Shaping a nanobody against YqfC

The target is the sporulation protein YqfC from an unclassified Candidatus Arthromitus, possibly just one domain of it. Its site consists mostly of beta strands, which offer both hydrophobic side chains and backbone groups for hydrogen bonding.

Target sequence: MGKFIDDIKDVMVNKLDIPREIVKNSYKVIIDGDEFITIENHKGILKFQSDEIILRVDGGNFIIKGSKFVIVYISGKTIKLMGNIRGVNYDQL

Starting nanobody, numbered sequentially like the target: EVQLVESGGGLVQPGGSLRLSCTTSTSLSSLGFMGWYRQAPGKQRELVASINSNGGTYYADSMKGRFTISRDNARNTVFLEMNNLTTEDTAVYYCNASRVRSDGEIDEYWGQGTQVTVSS

Backbone model:
Amino acid sequence: MGKFIDDIKDVMVNKLDIPREIVKNSYKVIIDGDEFITIENHKGILKFQSDEIILRVDGGNFIIKGSKFVIVYISGKTIKLMGNIRGVNYDQL
Amino acid sequence: EVQLVESGGGLVQPGGSLRLSCTTSTSLSSLGFMGWYRQAPGKQRELVASINSNGGTYYADSMKGRFTISRDNARNTVFLEMNNLTTEDTAVYYCNASRVRSDGEIDEYWGQGTQVTVSS
Repeated sequence: MGKFIDDIKDVMVNKLDIPREIVKNSYKVIIDGDEFITIENHKGILKFQSDEIILRVDGGNFIIKGSKFVIVYISGKTIKLMGNIRGVNYDQL
Repeated sequence: EVQLVESGGGLVQPGGSLRLSCTTSTSLSSLGFMGWYRQAPGKQRELVASINSNGGTYYADSMKGRFTISRDNARNTVFLEMNNLTTEDTAVYYCNASRVRSDGEIDEYWGQGTQVTVSS
């Protein structure tokens, strides 16, 4: 049942241009150029250092490594950062 | 539980300056992030400037060079110095703060706003 419903949602998302996070309860990561990263629908901030940020997200942790990270804003479940992004990883829980 | 009180708004002529203050009911070090936003009539609320607990600052492009955010930890106060004001800076200015709990959850706090009017 759950897999079949997920398959239907995936087809609808692709054909209807529906954002994936709305249909699958997922988070969304937007990287604007080399300097800005926005994370929507995160579940909390577990670590914030100038070289590493760890966010709790649905199903795991989202890890951002780099340098000179500064929070631009926090609003609801959205965080926007500025800095040098060296890499991103997702650790499934 | 955390209160933010803005002050320093008012009427000023174009080219003038104002300093806004936001005093918090708790230590600034316990608030990981603070910022100033503004909302003009008929417009969406927009970020003006922010300051992180580590001292890092950010300014929206249109404010860069004219506005300065700073803090005084001893007085639990964040300031916004606004210079070379134009009528397009007329808005209600809001102080915002975020506290990151140990479990990662985020508490957000907003002041009630202070009116800035730039008019000749």

The site centres on target residues Phe69 to Gly76 and His42 to Phe48, with Phe36, Arg56 and Met82 nearby. Each step mutates the template, meaning the best binder so far. Every structure and binding outcome here is computed, and nothing is measured.

Binder Thr57 grazes target Val70 and Met82, and binder Ser98 grazes target Ile74. Does T57S/S98D give better affinity than the starting template? No, predicted affinity is far poorer. No reliable bound structure emerges, so contacts cannot explain the loss, though a charge beside Ile74 may be costly.

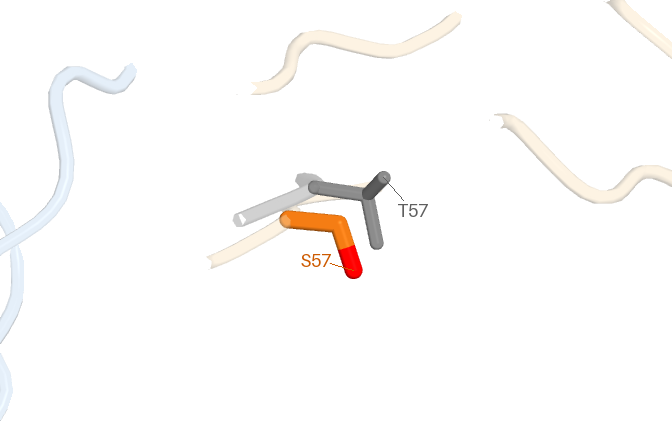
T57S, with no target residue near enough to draw; close-ups show old side chains in gray, new ones in orange and target residues in blue. The close-ups each come from a single predicted structure, whose polar contacts are dashed; the text counts only contacts that most of the models share.

In the binder's CDR2, Asn52 rests on target Val70 and Ile71 and hydrogen bonds to the Ile71 backbone, while Tyr58 covers target Phe36, Val72 and Met82. True or false: N52W/Y58V strengthens binding? False; predicted binding is much weaker. The complex cannot be modelled with confidence, and losing either the amide or the broad ring could be responsible.

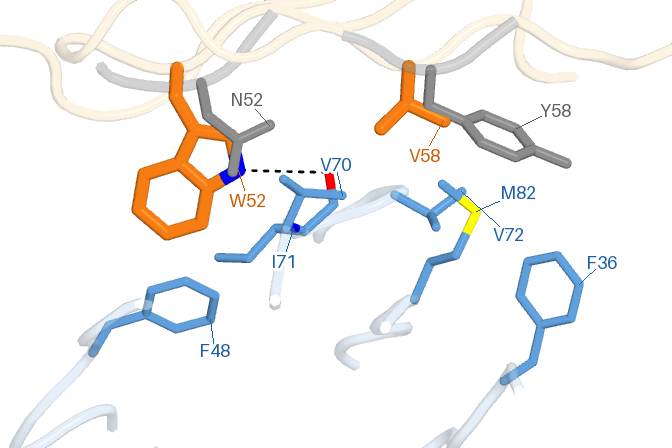
N52W/Y58V with target Phe36, Val70, Ile71, Val72 and Met82.

Gly104, in CDR3, forms a backbone-to-backbone hydrogen bond with target Ile45. Can you order G104V without worrying about losing binding? No, binding is expected to drop. The binder's placement becomes uncertain, perhaps because branched valine resists the loop shape that this bond needs.

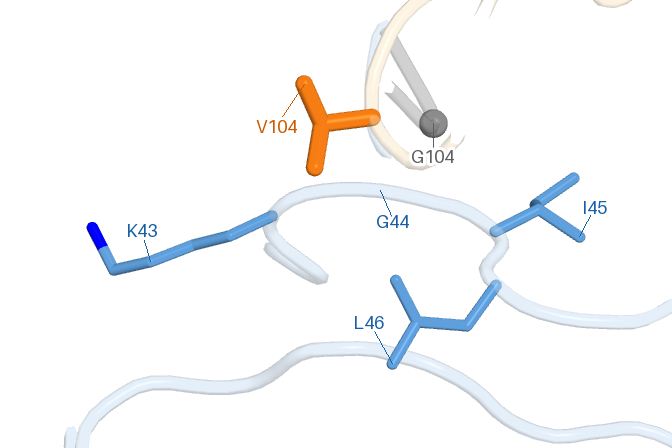
G104V with target Lys43, Gly44, Ile45 and Leu46.

Phe33, in CDR1, lies across target Ile71 to Ile74, and binder Asn52 meets target Val70 and Ile71. Does F33Y/N52Q improve or worsen binding? It improves predicted binding and becomes the template. Tyr33 keeps most of the packing and adds a hydrogen bond to the target's Val72 backbone, while Gln52 preserves the asparagine's contacts. The added bond may help, but neither mutation is tested alone.

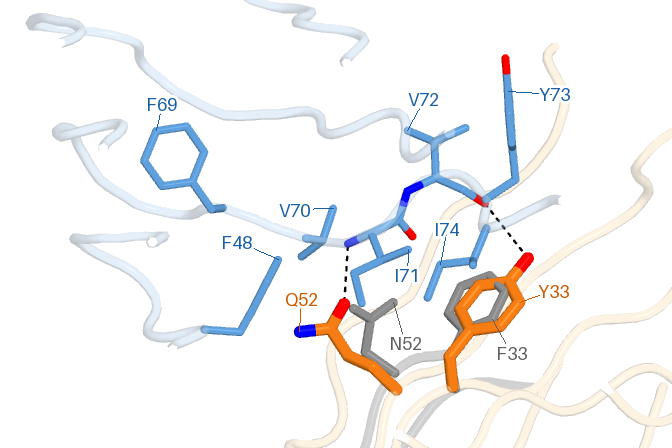
F33Y/N52Q with target Phe48 and Phe69 to Ile74.

Binder Gly32 has no consistent contact with the target. Would G32I hurt how the binder sticks? No, it is predicted to help, and it joins the template. Ile32 settles against target Phe48 and Ile71, and binder Gln52 gains a hydrogen bond to the target's Phe69 backbone. The new side chain probably buries hydrophobic surface that glycine leaves open.

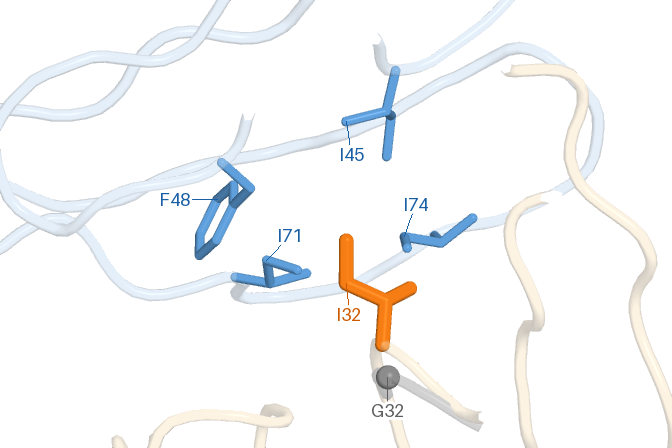
G32I with target Ile45, Phe48, Ile71 and Ile74.

Binder Ser50 hydrogen bonds to the backbone of target Ile71 and Val72, and binder Ser98 now leans on target Ile74. Does S50N/S98E give better affinity than the template? No, computed affinity is poorer. Both positions keep their contacts, but binder Tyr33 loses its bond and packing with target Val72, and binder Gln52 leaves target Phe48. The larger side chains may displace their neighbours.

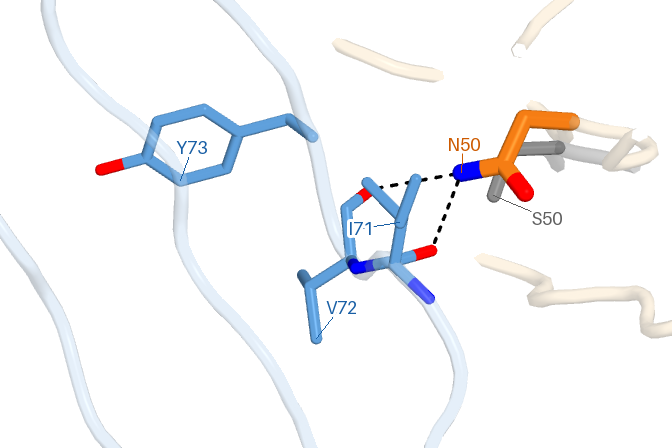
S50N with target Ile71, Val72 and Tyr73.

Binder Ile32 sits against target Phe48 and Ile71, while binder Glu105 skims target Lys43 and Gly44. True or false: I32P/E105W strengthens binding? False; modelled binding weakens sharply. Trp105 reaches target Lys77, but Pro32 makes no lasting contact and binder Gln52 loses its bond to target Phe69. Giving up the isoleucine's packing is a plausible cause, though the tryptophan may contribute.

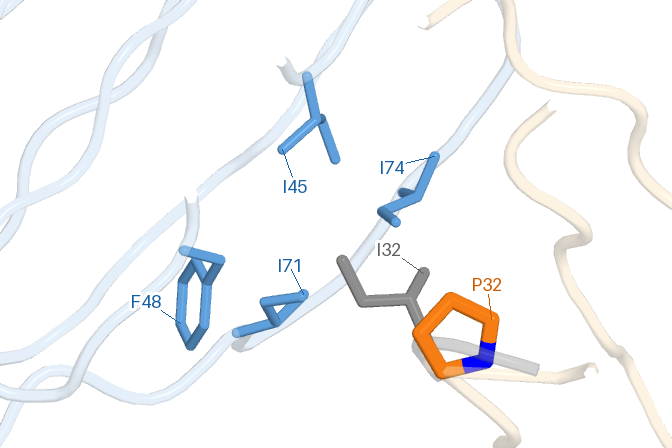
I32P with target Ile45, Phe48, Ile71 and Ile74.

S50Y puts an aromatic ring where the binder's serine bonds to target Ile71 and Val72. Can you order it without risking binding? No, predicted binding falls steeply. No dependable complex results, which suggests that tyrosine does not fit so close to the target's backbone.

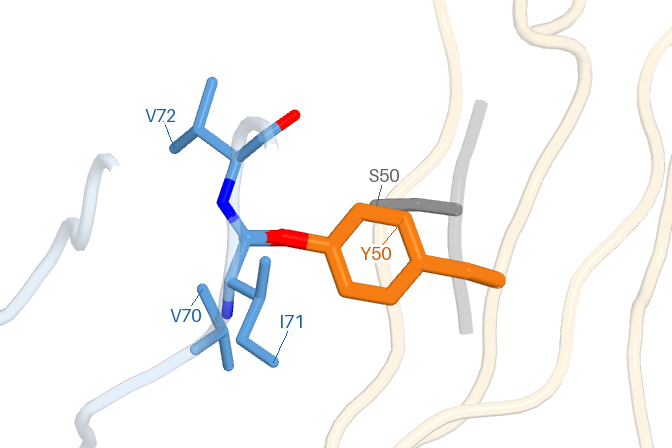
S50Y with target Val70, Ile71 and Val72.

Binder Asp103 brushes target Leu46, and binder Gly104 holds the backbone bond to target Ile45. Does D103A/G104D improve or worsen binding? It greatly worsens predicted binding. The bond shifts to Ala103, and Asp104 only grazes target Lys43. Binder Val100 and Ile106 lose their packing against target Ile45 and Ile74, respectively. As with G104V, removing glycine may reshape the loop.

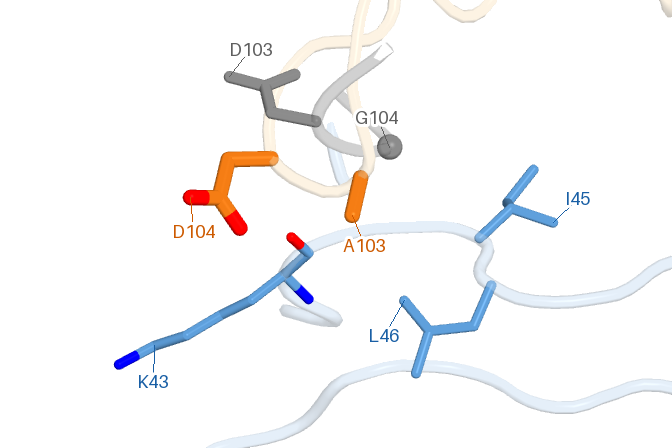
D103A/G104D, with the old binder laid onto the new pose, beside target Lys43, Ile45 and Leu46.

Binder Tyr33 spans target Ile71 to Ile74 and bonds to the Val72 backbone. Binder Gln52 touches target Phe48 and Val70 and bonds to the Phe69 and Ile71 backbone. Would Y33V/Q52N hurt binding? No, it is predicted to help, and both mutations enter the template, restoring the original Asn52. Val33 contacts target Ile71 and Ile74, while Asn52 meets target Val70 and Ile71 and keeps the Ile71 bond. These sparser contacts do not explain the gain, although smaller residues might fit better alongside binder Ile32.

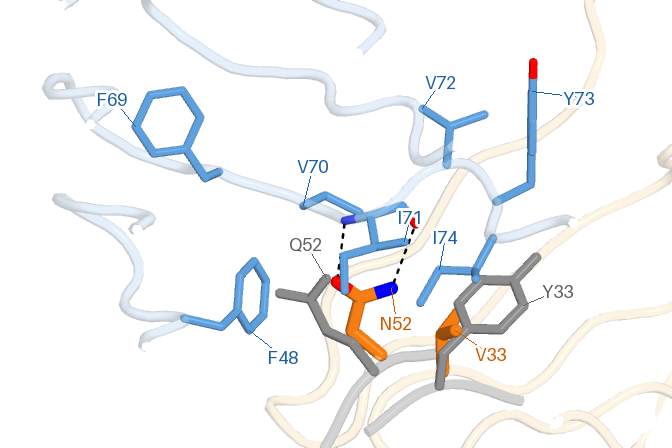
Y33V/Q52N with target Phe48 and Phe69 to Ile74.

Binder Tyr58 covers target Phe36, Val72 and Met82, and binder Ser98 just reaches target Ile74. Does Y58L/S98Y give better affinity than the template? No, predicted affinity is far poorer. Leu58 retains only target Val72, and Tyr98 presses on target Ile74. Binder Asn54 gains contacts, but binder Val33, Leu47 and Ser50 all give some up. Either the lost ring or the added bulk may shift the whole binder.

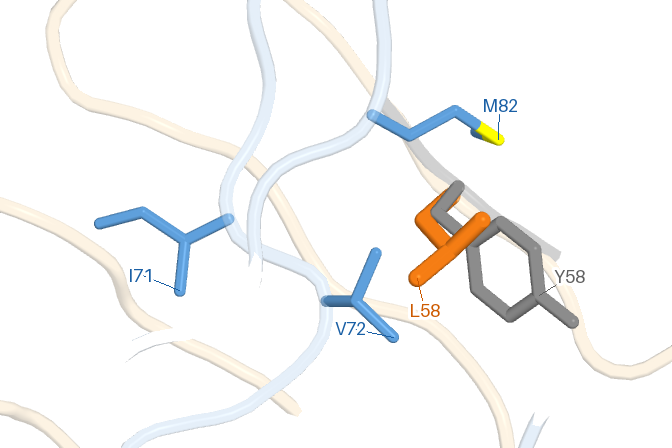
Y58L, with the old binder laid onto the new pose, beside target Ile71, Val72 and Met82.

Binder Asp103 now hydrogen bonds through its backbone to target Arg56. True or false: D103W strengthens binding? False; computed binding is essentially unchanged, and the template stays. Trp103 makes the same backbone bond, which probably explains why the side chain matters little.

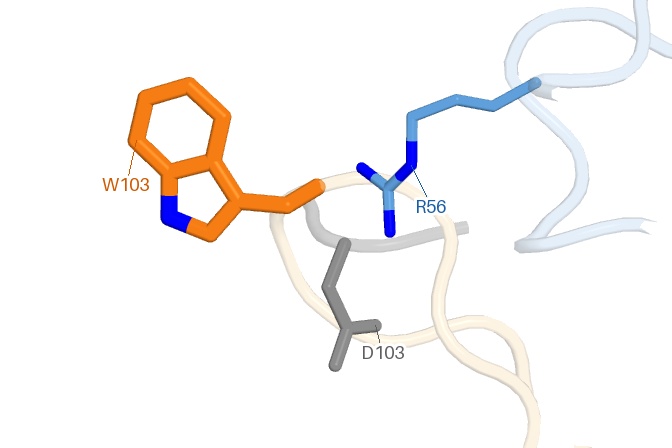
D103W with target Arg56.

S50R replaces the binder serine that bonds to target Ile71 and Val72 with a long, charged residue. Can you order it without fear of losing binding? No, a large drop is predicted. Arg50 only skims target Ile71, Val72 and Ile74, and binder Val33, Leu47 and Glu108 lose packing. Arginine likely props the surfaces apart.

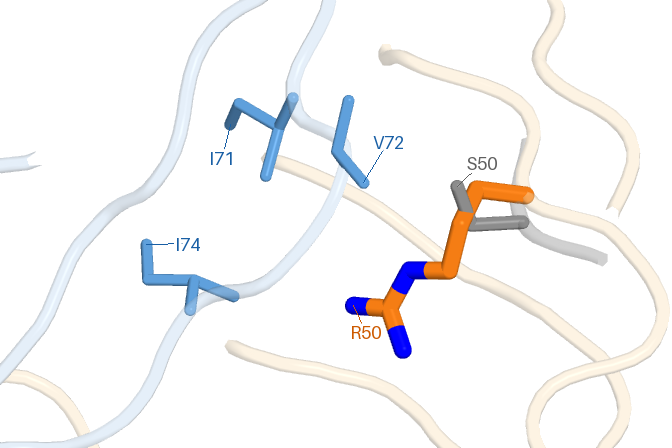
S50R with target Ile71, Val72 and Ile74.

Binder Asn52 contacts target Val70 and Ile71, bonding to the latter's backbone, and binder Gly56 grazes Val70. Does N52F/G56L improve or worsen binding? It makes modelled binding much worse. Phe52 lies against target Phe48 and Ile71, and Leu56 against target Val70, but the hydrogen bond is gone. Together with N52W/Y58V, this suggests that a ring cannot replace the amide, though neither step isolates position 52.

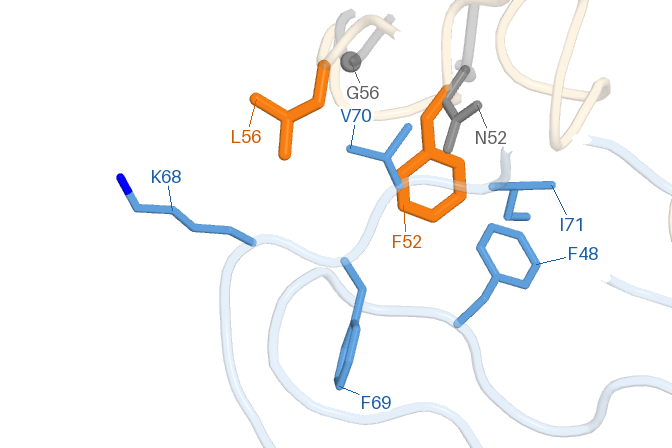
N52F/G56L with target Phe48 and Lys68 to Ile71.

Binder Ile32 now nestles among target Ile45, Phe48 and Ile71, while binder Asn54 brushes target Phe48 and Phe69. Would I32Y/N54D hurt how the binder sticks? Yes, it is predicted to hurt. Tyr32 keeps only target Phe48, and Asp54 has no stable contact. A flat ring may fill this patch less well than isoleucine, and the new charge could also matter.

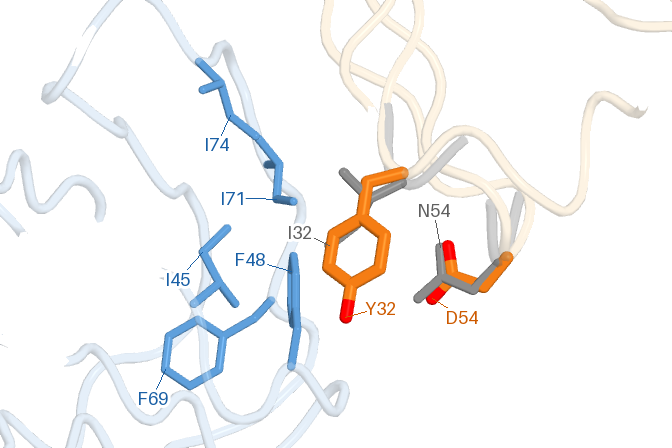
I32Y/N54D with target Ile45, Phe48, Phe69 and Ile71.

Binder Val33 touches target Ile71 and Ile74, and binder Val100 touches target Ile45. Does V33I/V100Y give better affinity than the template? No, expected affinity is poorer. Both replacements keep those partners, but binder Ser50 loses its bond to target Ile71, possibly because extra bulk alters the spacing.

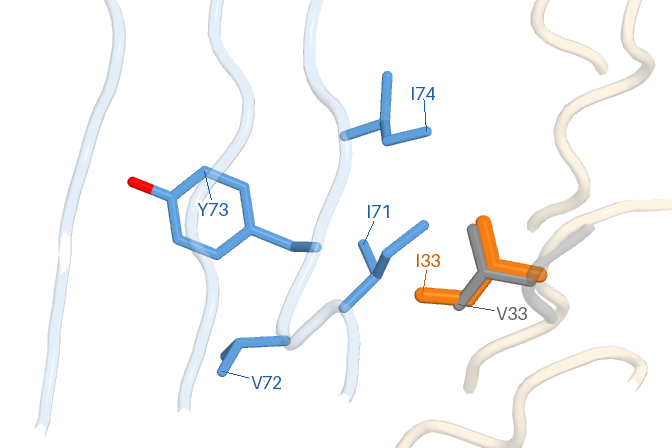
V33I with target Ile71 to Ile74.

Binder Ser50 bonds to target Ile71 and Val72, while binder Val100 rests on target Ile45. True or false: S50G/V100D strengthens binding? False; predicted binding is far weaker. There is no trustworthy complex to inspect, but removing the hydroxyl and putting a charge beside isoleucine are both plausible costs.

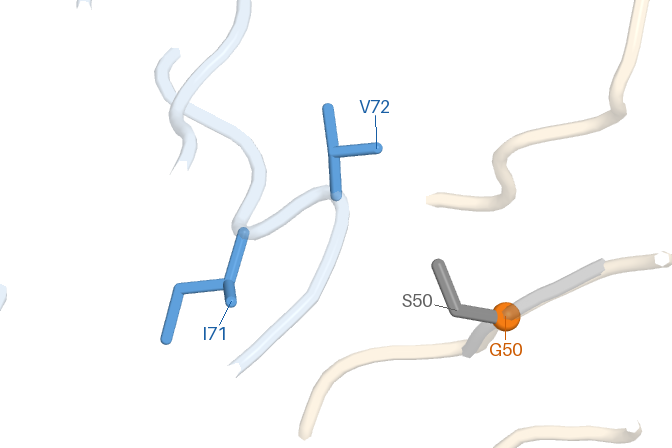
S50G, laid onto the template's pose, with target Ile71 and Val72.

Y58F removes the hydroxyl from the binder ring that covers target Phe36, Val72 and Met82. Can you order it without worrying about binding? Yes, binding is predicted to hold steady, and the template keeps tyrosine. Phe58 has the same partners, so the ring appears to matter more than its hydroxyl.

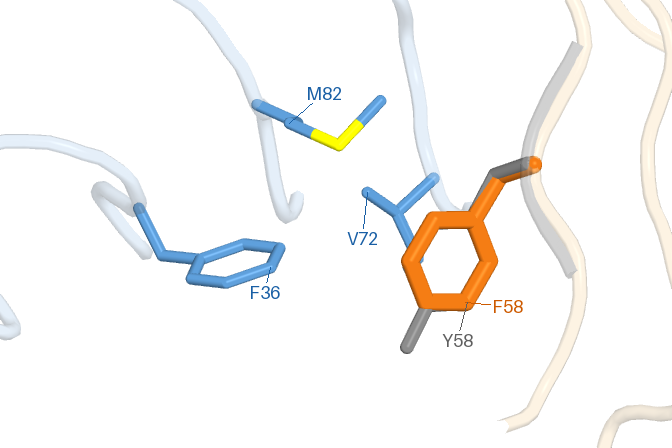
Y58F with target Phe36, Val72 and Met82.

The best design overall differs from the start by G32I/F33V. Its predicted binding is far better, and its interface is modelled with confidence.

Final sequence: EVQLVESGGGLVQPGGSLRLSCTTSTSLSSLIVMGWYRQAPGKQRELVASINSNGGTYYADSMKGRFTISRDNARNTVFLEMNNLTTEDTAVYYCNASRVRSDGEIDEYWGQGTQVTVSS

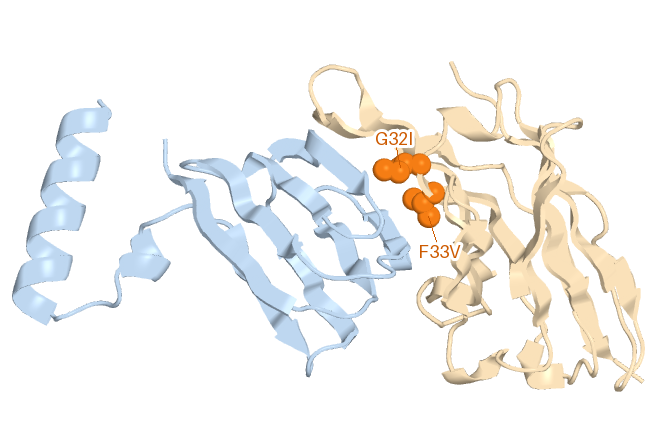
The final complex, with the target pale blue, the binder pale orange and side chains that differ from the start as orange spheres.

The predictions favor a binder that combines compact hydrophobic packing with hydrogen bonds to the target's backbone. In CDR1, that means Ile32 against target Ile45, Phe48 and Ile71, the only gain traced to a single mutation, and Val33 against target Ile71 and Ile74. In CDR2, it means small, polar Ser50 and an amide at 52 to bond with the target strand, plus an aromatic ring at 58 over target Phe36, Val72 and Met82. In CDR3, they favor keeping Val100 and flexible Gly104 beside target Ile45. Binder Leu47, Ile106 and Glu108 also line the interface, but alternatives there are untested.

Tryptophan at binder position 103 and phenylalanine at 58 look tolerated. The clearest things to avoid are bulk at 50 and replacing Gly104. Paired mutations also argue, less directly, against rings at 52, proline or tyrosine at 32, aliphatic residues at 58, and acidic or bulky residues at 98 and 100.